# Swapping residues on a minibinder for RuvC

The target is the crossover junction endodeoxyribonuclease RuvC from Candidatus Coproplasma, an enzyme family that cuts Holliday junctions during DNA recombination. The sequence used may be one domain of it. The binder is a 72-residue minibinder.

Target sequence: MIILGIDPGLATMGYGVLEKKTNGDAVAVDYGVVLTPKDESLPVRLAMLEEGLNKVLNKFKPAEVAVEELFFSKNITTGIPVAHARGVILLTCIKFCGRLYEYTPMQIKQALTGYGRADKVQMMHVVTSLLHFSKIPRPDDAADALAVALCHAHTSRFGKLFGIG

Starting binder: QSPAEAFMEPLKESAEEEEAKDGSPVVIVHFGEEGGEDLDDEDVEEVLEFAMDLFRERLARYRARLARERQQ

Modelled complex:
Amino acid sequence: MIILGIDPGLATMGYGVLEKKTNGDAVAVDYGVVLTPKDESLPVRLAMLEEGLNKVLNKFKPAEVAVEELFFSKNITTGIPVAHARGVILLTCIKFCGRLYEYTPMQIKQALTGYGRADKVQMMHVVTSLLHFSKIPRPDDAADALAVALCHAHTSRFGKLFGIG
Amino acid sequence: QSPAEAFMEPLKESAEEEEAKDGSPVVIVHFGEEGGEDLDDEDVEEVLEFAMDLFRERLARYRARLARERQQ
Repeated sequence: MIILGIDPGLATMGYGVLEKKTNGDAVAVDYGVVLTPKDESLPVRLAMLEEGLNKVLNKFKPAEVAVEELFFSKNITTGIPVAHARGVILLTCIKFCGRLYEYTPMQIKQALTGYGRADKVQMMHVVTSLLHFSKIPRPDDAADALAVALCHAHTSRFGKLFGIG
Repeated sequence: QSPAEAFMEPLKESAEEEEAKDGSPVVIVHFGEEGGEDLDDEDVEEVLEFAMDLFRERLARYRARLARERQQ
């Protein structure tokens, strides 16, 4: 089963693609980023993001998609562009596969490390170990998306959405 | 050549192939499939800059083509 994990962002959207084996193991298929230029207007950047995400979806044809939920502790206004991007991501994914899940940063950390307040380094060492990488994967946004996909592979009980088409 | 430069050749080929299909340009970097796990942080930044420069060139040509089509 192919799982796509997404780290939402407007300038950079991270993606991670895993194959979940029938024995429960997960193998990395790909990871990377979709970029949009900062000097373009928001609507144009959102259109570019949608097109890039559609190419990822059509290439890997995931059965399930997992997206990191936004968490604002301060400065909600600095999160507004990410919220716009996330809206496009959710809409694009639900129209494609219809099996869409959301996880908070704490849920992701808890699933991977057993501690919901684990730091980034602890998280990335677990991702590296579970996927058998020789070093922490880069860039950060792609590694974060792999963490979302791994979280879903181990705890797929929450955040299910129904398909439209 | 550096690891980043070797990684850039597949990106350039992919961009040229997509442009030949007349699709609207996008920027996707497939680090996992392209052997990107050996890149360090500086290499990754160099690759991302290169990908964005390729994209800007493609976007400019795409927009120029659309503008010519509207004149006809």

The structures and the outcomes here are all computed; nothing has been measured, so each effect is a likely but unverified prediction.

The site on the target combines three surfaces. One is a helix running from Val44 to Lys59, which offers greasy residues such as Met48 alongside charged Glu51 and Lys55. The second is the exposed edge of a strand, Tyr31 to Leu35. The third is a pair of loops, one around Pro37 to Glu40 and one holding Lys135, Arg138 and Pro139.

The starting binder lays its own strand, residues 27 to 30, along the target's strand edge, pairing backbone to backbone. Its loop, residues 31 to 40, reaches Asp30, Tyr31 and Lys135. Its second helix covers Leu35, Pro37, Met48 and the charged loop residues. Each trial below changes the current lead, which at first is this starting binder.

## Trial 1: V29I + E37P

Problem: Binder Val29 sits mid-strand, bonded backbone to backbone with target Val33 and packed against it. Binder Glu37, in the loop, lightly touches target Tyr31, Phe133 and Lys135. What happens when the first becomes isoleucine and the second proline?

Solution: The pair is predicted to be strongly deleterious, and the lead stays. Ile29 keeps both contacts with Val33, while Pro37 keeps only a light touch on Lys135. Nearby, binder Glu33 loses its salt bridge with target Lys59, and Gly32 and Asp38 lose backbone hydrogen bonds. Proline restricts the backbone, so a disturbed loop is a reasonable inference, though the two swaps are not separated.

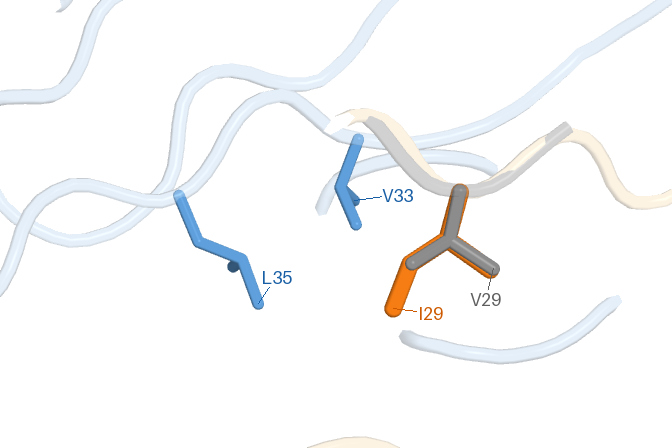
Close-up of V29I with target Val33 and Leu35; the old side chain is gray, the new one orange and the target's residues blue. Throughout, dashed lines are the polar contacts of just the one model drawn; the text counts only contacts that most of the models share.

## Trial 2: G32N + D40S

Problem: Binder Gly32, in the loop, makes backbone hydrogen bonds to target Asp30 and Tyr31. Binder Asp40, further along, only brushes target Lys135. Can asparagine and serine take their places?

Solution: The pair is predicted to be neutral, so the lead is unchanged. The Asn32 side chain hydrogen-bonds to the backbone of target Val29 and packs on Asp30 and Tyr31, but Gly32's backbone bonds are gone. Ser40 has no steady contact. New polar contacts may simply offset the lost ones.

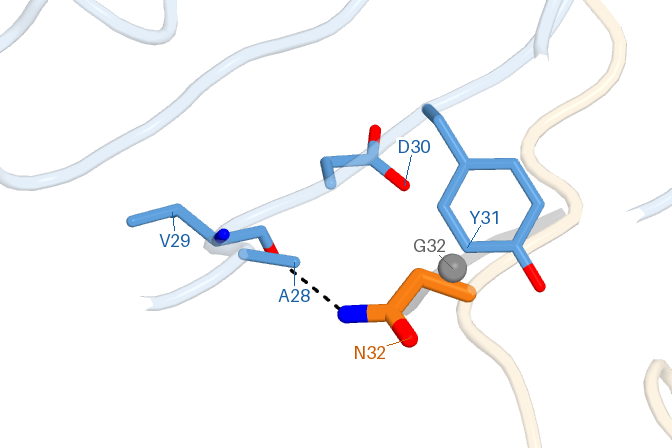
Close-up of G32N with target Ala28, Val29, Asp30 and Tyr31.

## Trial 3: F31L + L48N

Problem: Binder Phe31 opens the loop, packing on target Tyr31 and Pro139 and pairing its backbone with Tyr31. Binder Leu48, in the second helix, packs on target Leu35. How does the binder fare with leucine and asparagine here?

Solution: A large loss is predicted, and the lead stands. The model no longer settles on a trustworthy arrangement of the two proteins, so there are no new contacts to interpret. One swap removes an aromatic ring and the other puts a polar group against a greasy residue; either could plausibly hurt, and the trial cannot say which does.

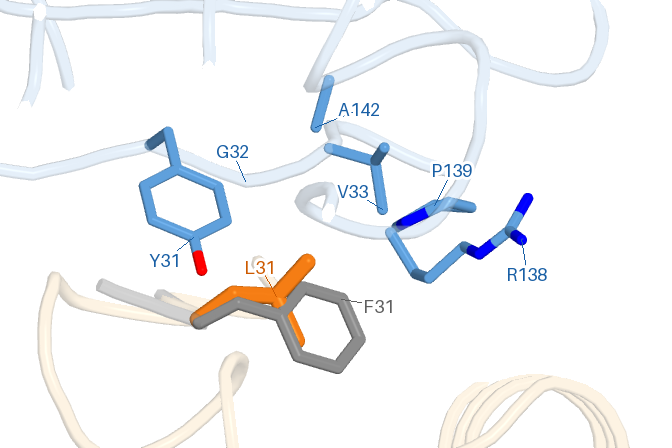
Close-up of F31L with target Tyr31, Gly32, Val33, Arg138, Pro139 and Ala142.

## Trial 4: D38A + F55Y

Problem: Binder Asp38, in the loop, makes a backbone hydrogen bond to target Lys135. Binder Phe55, in the second helix, packs on target Pro37 and Met48. What do alanine at 38 and tyrosine at 55 do?

Solution: Together they are predicted to diminish binding, and neither is kept. Both positions hold the same contacts as before, so the contacts explain little. One possible inference is that losing Asp38's negative charge near the positive Lys135 costs something, but Tyr55 could equally be responsible.

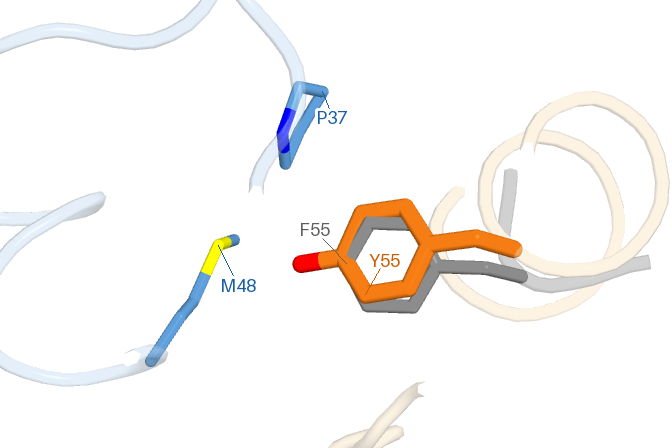
Close-up of F55Y with target Pro37 and Met48.

## Trial 5: P10S + E33G

Problem: Binder Pro10, in the first helix, has no steady contact with the target. Binder Glu33, in the loop, does several things at once: a backbone hydrogen bond to target Asp30, packing on Asp30 and Phe60, and a salt bridge with Lys59. Its negative charge also lies close to that of Asp30. Is it better to have serine and glycine?

Solution: The pair is predicted to be beneficial, and Ser10 and Gly33 both join the current lead. Gly33 keeps the backbone bond to Asp30. Elsewhere, binder Glu18 and Asp22 form salt bridges with target Lys55, while Val27 loses its contacts with Leu35. Relief of the repulsion near Asp30 is a fair inference, but the gain belongs to the pair.

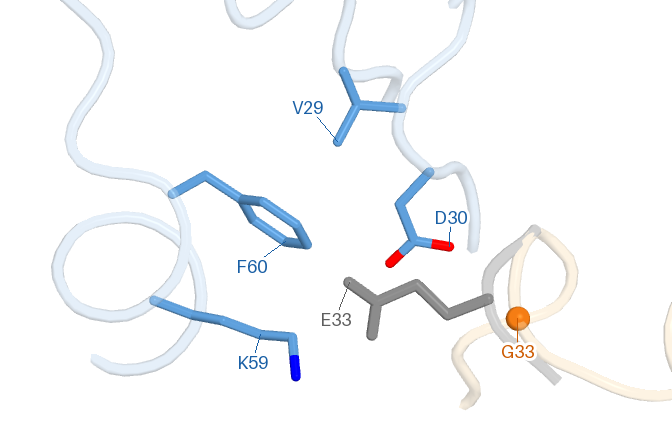
Close-up of E33G with target Val29, Asp30, Lys59 and Phe60.

## Trial 6: V27R + R63M

Problem: In the current lead, binder Val27 starts the strand and only lightly touches target Val33, Val34 and Leu35. Binder Arg63, late in the second helix, holds a salt bridge with target Glu40. What if arginine goes in at 27 and methionine at 63?

Solution: The pair is predicted to reduce affinity sharply, so the lead stays. Arg27 actually gains contacts, including a salt bridge with target Glu51, but its charge also sits near the like-charged Lys55. Met63 has no steady contact, and neighboring Pro25 and Val26 lose their packing on Met48. The like charge and the lost Glu40 bridge are both plausible costs, unseparated here.

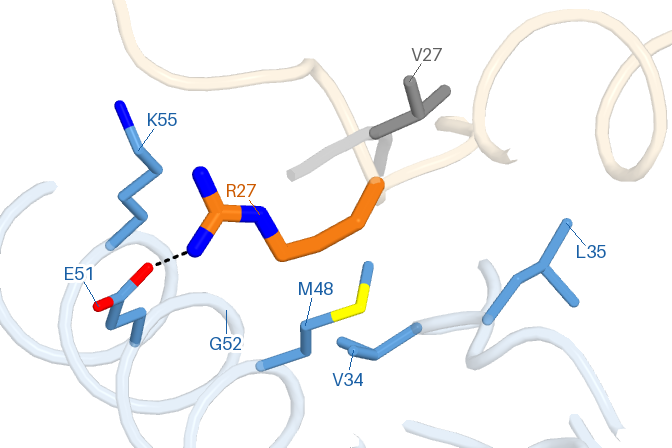
Close-up of V27R with target Val34, Leu35, Met48, Glu51, Gly52 and Lys55.

## Trial 7: G32N

Problem: Asparagine returns to position 32, this time alone and on the current lead with Gly33. Binder Gly32 still makes its backbone hydrogen bonds to target Asp30 and Tyr31. Does the swap fare as it did beside D40S?

Solution: This time it is predicted to be deleterious, and Gly32 remains. Asn32 again bonds through its side chain to the backbone of target Val29 and packs on Asp30 and Tyr31, while both of glycine's backbone bonds disappear. Binder His30 also loses its packing on Lys59. The exchange may be a poor one in this background, although it looked even in the earlier one.

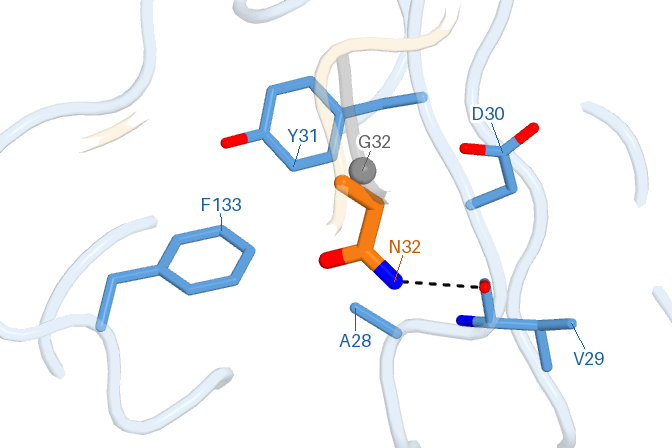
Close-up of G32N with target Ala28, Val29, Asp30, Tyr31 and Phe133.

## Trial 8: F55S

Problem: Binder Phe55 packs on target Leu35, Thr36, Pro37 and Met48 from the second helix. Serine is much smaller and polar. What does the interface lose or gain?

Solution: The swap is predicted to boost binding, and Ser55 joins Ser10 and Gly33 in the current lead. Ser55 itself makes only light contact with Leu35, Pro37 and Met48. Elsewhere, binder Val27 pairs its backbone with target Leu35, and Leu59 packs on Val44. The contacts do not fully explain the gain; perhaps a small side chain suits this spot better than a bulky ring.

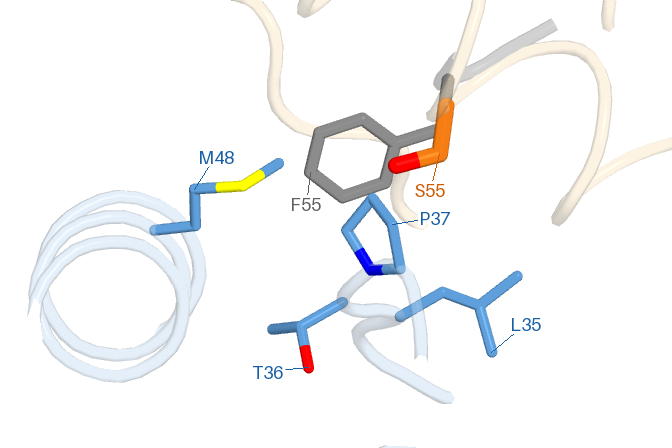
Close-up of F55S with target Leu35, Thr36, Pro37 and Met48.

## Trial 9: E45D

Problem: Binder Glu45, in the second helix, has no steady contact with the target. Aspartate carries the same charge on a shorter side chain. Does that matter?

Solution: The swap is predicted to be neutral, and Glu45 stays. Asp45 does form a salt bridge with target Arg138, but binder Asp41 already has one with the same residue, so a second may add little.

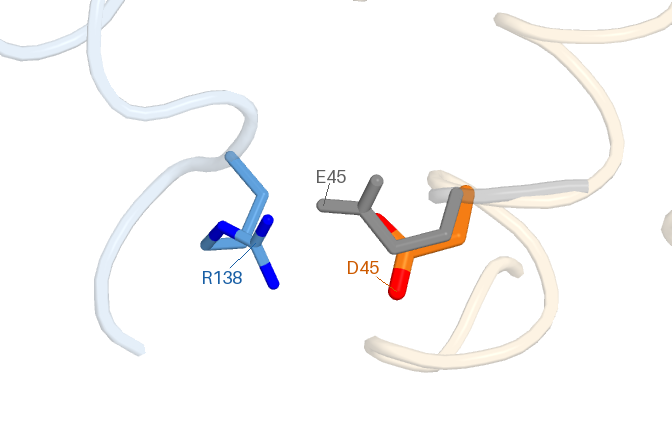
Close-up of E45D with target Arg138.

## Trial 10: L39F

Problem: Binder Leu39, in the loop, reaches target Lys135 through a backbone hydrogen bond. Phenylalanine is also greasy, but larger and aromatic. Is it tolerated?

Solution: A large predicted loss follows, and Leu39 is retained. Phe39 keeps the same backbone bond, so the contacts do not explain the drop. The ring's extra bulk may fit poorly, but that is only an inference.

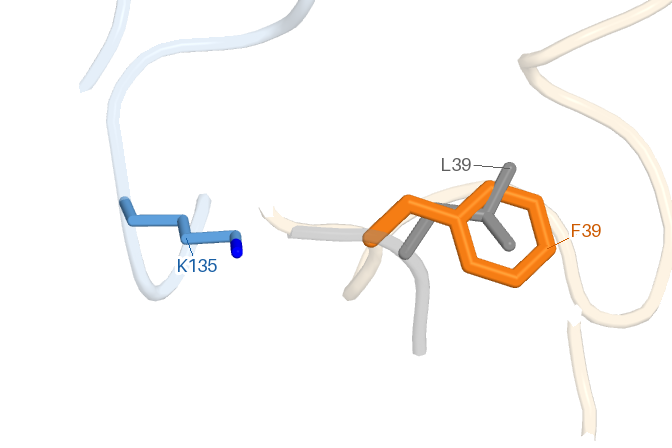
Close-up of L39F with target Lys135.

## Trial 11: R56I

Problem: Binder Arg56, in the second helix, packs on target Pro37 and forms a salt bridge with Asp39. Isoleucine can do the first job but not the second. How much is the charge worth?

Solution: Very little, it seems: the swap is predicted to be neutral, and the lead keeps Arg56. Ile56 still packs on Pro37. Greasy contact may make up for the missing charge pair.

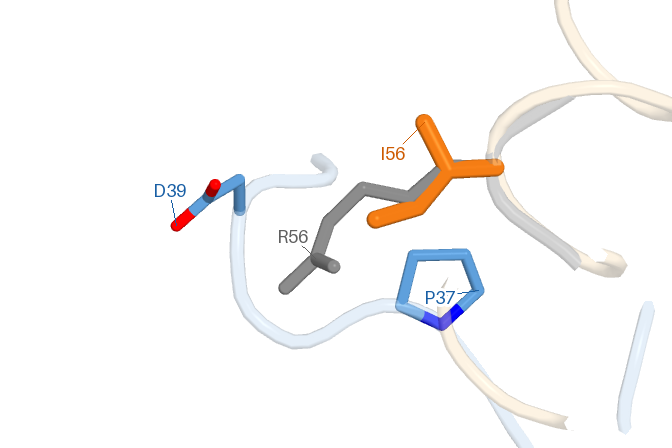
Close-up of R56I with target Pro37 and Asp39.

## Trial 12: G33E + E37P

Problem: Binder Gly33 now only grazes target Asp30, and Glu37 makes a backbone hydrogen bond to Lys135. This trial restores glutamate at 33 and places proline at 37. What is the combined effect?

Solution: The pair is expected to reduce affinity, and the lead holds. Glu33 packs on target Val29, and Pro37 keeps its backbone bond. However, binder His30 loses its packing on Lys59, and Gly32 its backbone pairing with Tyr31. Proline's restricted backbone may disturb the loop, but Glu33 may contribute too.

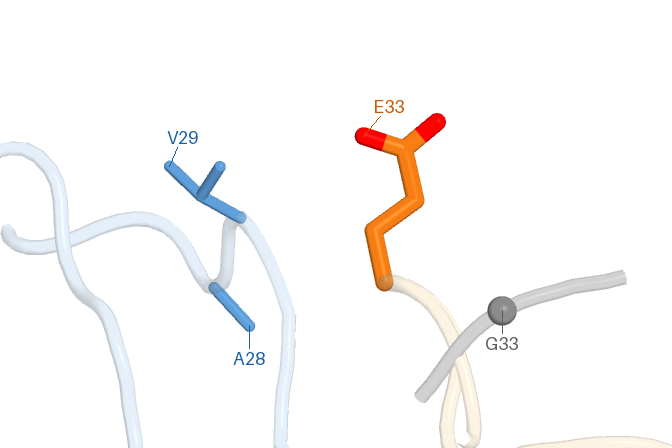
Close-up of G33E with target Ala28 and Val29, the old binder laid onto the new pose.

## Trial 13: G32L

Problem: Binder Gly32 keeps its two backbone partners, target Asp30 and Tyr31. Where asparagine has been tried, how does greasy leucine do?

Solution: It is predicted to be neutral, and Gly32 stays. Leu32 keeps the backbone bond to Asp30, loses the pairing with Tyr31, and packs on Ala28, Val29, Asp30 and Tyr31. That added packing may pay for the lost bond.

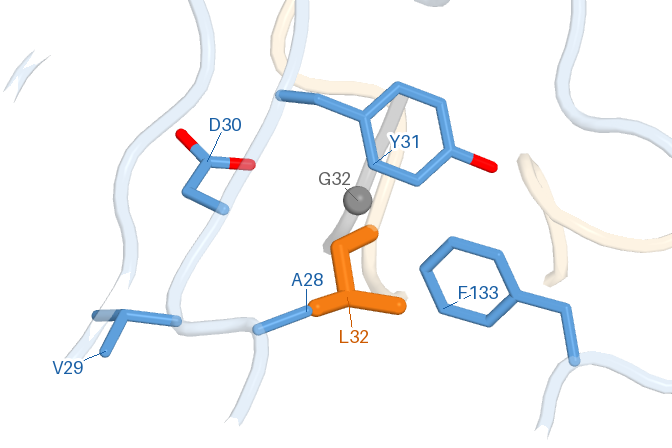
Close-up of G32L with target Ala28, Val29, Asp30, Tyr31 and Phe133.

## Trial 14: L59F

Problem: Binder Leu59, in the second helix, packs on target Glu40, Val44 and Met48. Does a larger aromatic side chain improve on it?

Solution: No real change is predicted, so Leu59 stays. Phe59 keeps all three contacts and adds Pro37, while binder Met52 loses its packing on Thr36. Either greasy side chain seems to suit this mostly nonpolar patch.

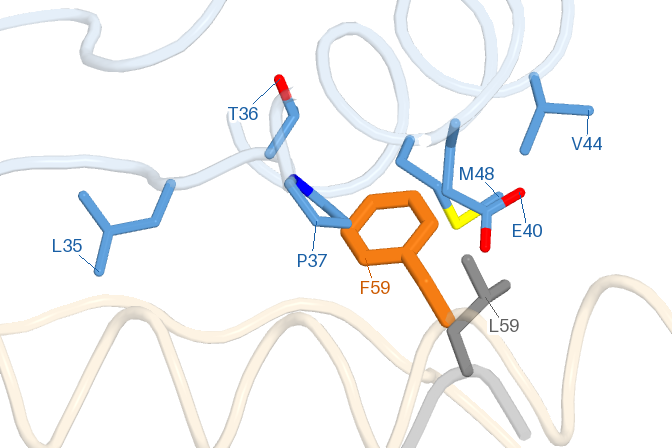
Close-up of L59F with target Leu35, Thr36, Pro37, Glu40, Val44 and Met48.

## Trial 15: F31Y

Problem: Binder Phe31 packs on target Tyr31, Gly32 and Pro139, with its backbone paired to Tyr31. Tyrosine keeps the ring and adds a hydroxyl. What follows?

Solution: The swap is predicted to be neutral, and Phe31 stays. Tyr31 of the binder makes the same contacts as the residue it replaces. The shared aromatic ring is the likely reason.

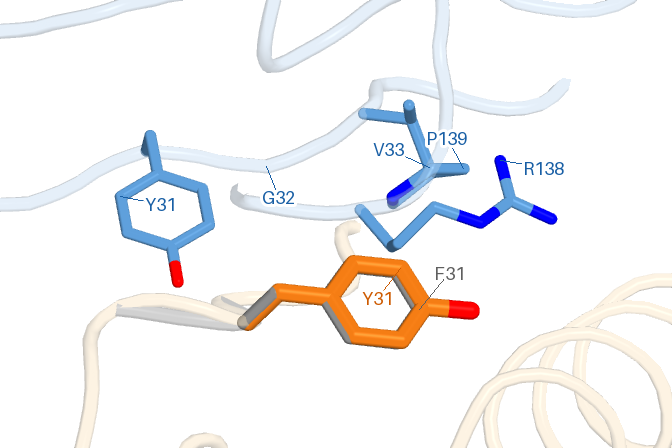
Close-up of F31Y with target Tyr31, Gly32, Val33, Arg138 and Pro139.

## Trial 16: V44M

Problem: Binder Val44, in the second helix, packs on target Arg138 and Pro139. Methionine is longer and more flexible. Can it fill the same role?

Solution: It is predicted to diminish binding, and Val44 is kept. Met44 touches the same two residues, but binder Gly32 and Leu39 lose backbone bonds to Tyr31 and Lys135. The longer side chain may fit less neatly.

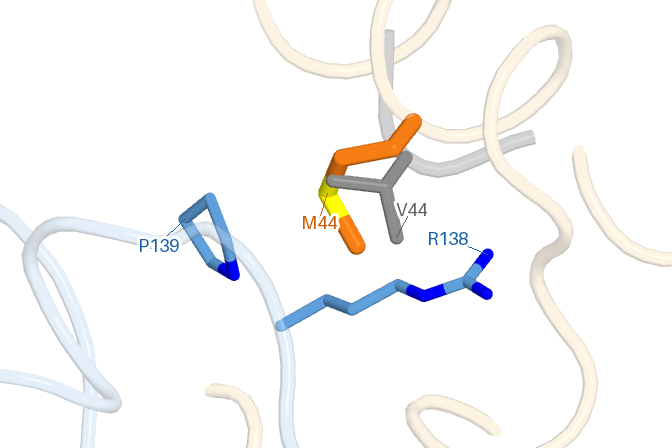
Close-up of V44M with target Arg138 and Pro139.

## Trial 17: V29I + G32N

Problem: Binder Val29 pairs with and packs on target Val33, and Gly32 bonds through its backbone to Asp30 and Tyr31. Isoleucine and asparagine now arrive together. Do they help each other?

Solution: The pair is predicted to be deleterious, and the lead is unchanged. Ile29 adds packing on target Leu35, and Asn32 keeps the bond to Asp30 but loses the pairing with Tyr31. Asn32 was also unfavorable alone in trial 7, so it may account for much of this; Ile29's share is unknown.

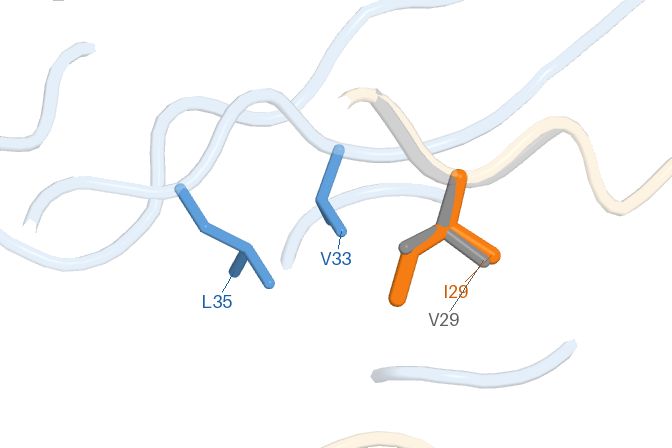
Close-up of V29I with target Val33 and Leu35.

## Trial 18: L39I + R56P

Problem: Binder Leu39 holds its backbone bond to target Lys135, and Arg56 packs on Pro37 and bridges to Asp39. What do isoleucine and proline do here?

Solution: A loss is predicted, and both original residues stay. Ile39 keeps its backbone bond, but Pro56 has no steady contact. Proline fits poorly inside a helix, which is a likely reason, though Ile39 may share the blame.

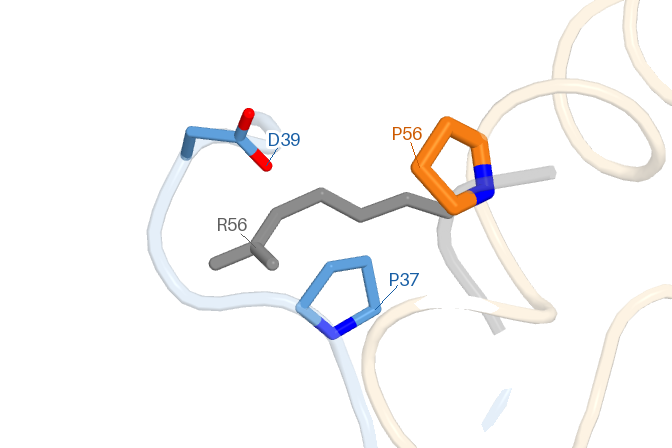
Close-up of R56P with target Pro37 and Asp39.

## The final design

The overall best is the lead set in trial 8: the starting binder with P10S + E33G + F55S. It is predicted to bind better than the start.

Final binder: QSPAEAFMESLKESAEEEEAKDGSPVVIVHFGGEGGEDLDDEDVEEVLEFAMDLSRERLARYRARLARERQQ

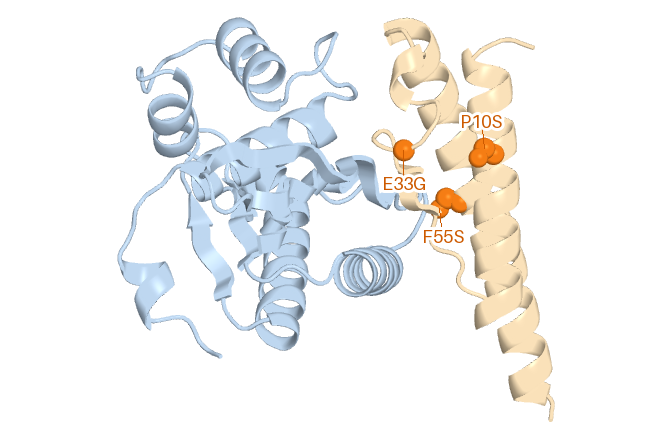
The whole final complex, with the target pale blue, the binder pale orange, and the side chains that differ from the start as orange spheres.

## What this target wants from a binder

The predictions favor a strand that pairs with the target's edge at Val33 and Leu35. Valine serves at binder position 29; isoleucine appeared only in losing pairs, so its own effect is open. Arginine at 27 is a risk, again known only from a pair.

In the loop, they favor an aromatic residue at 31, where phenylalanine and tyrosine are equivalent. Glycine or leucine suits 32, while asparagine ranges from neutral to harmful. Glycine at 33, near the negative Asp30, looks better than glutamate, though both tests were paired. Leucine is the safest choice at 39, and proline at 37 is best avoided, with the same caution about pairs.

On the second helix, they favor compact valine at 44, small serine at 55 and a greasy residue, leucine or phenylalanine, at 59. Position 56 accepts arginine or isoleucine, but proline there is a poor bet. Acidic residues at 41 and 45 can answer Arg138, though one such bridge seems to be enough. Above all, a new contact is not a gain in itself: several swaps added contacts and were still predicted to bind no better, or worse.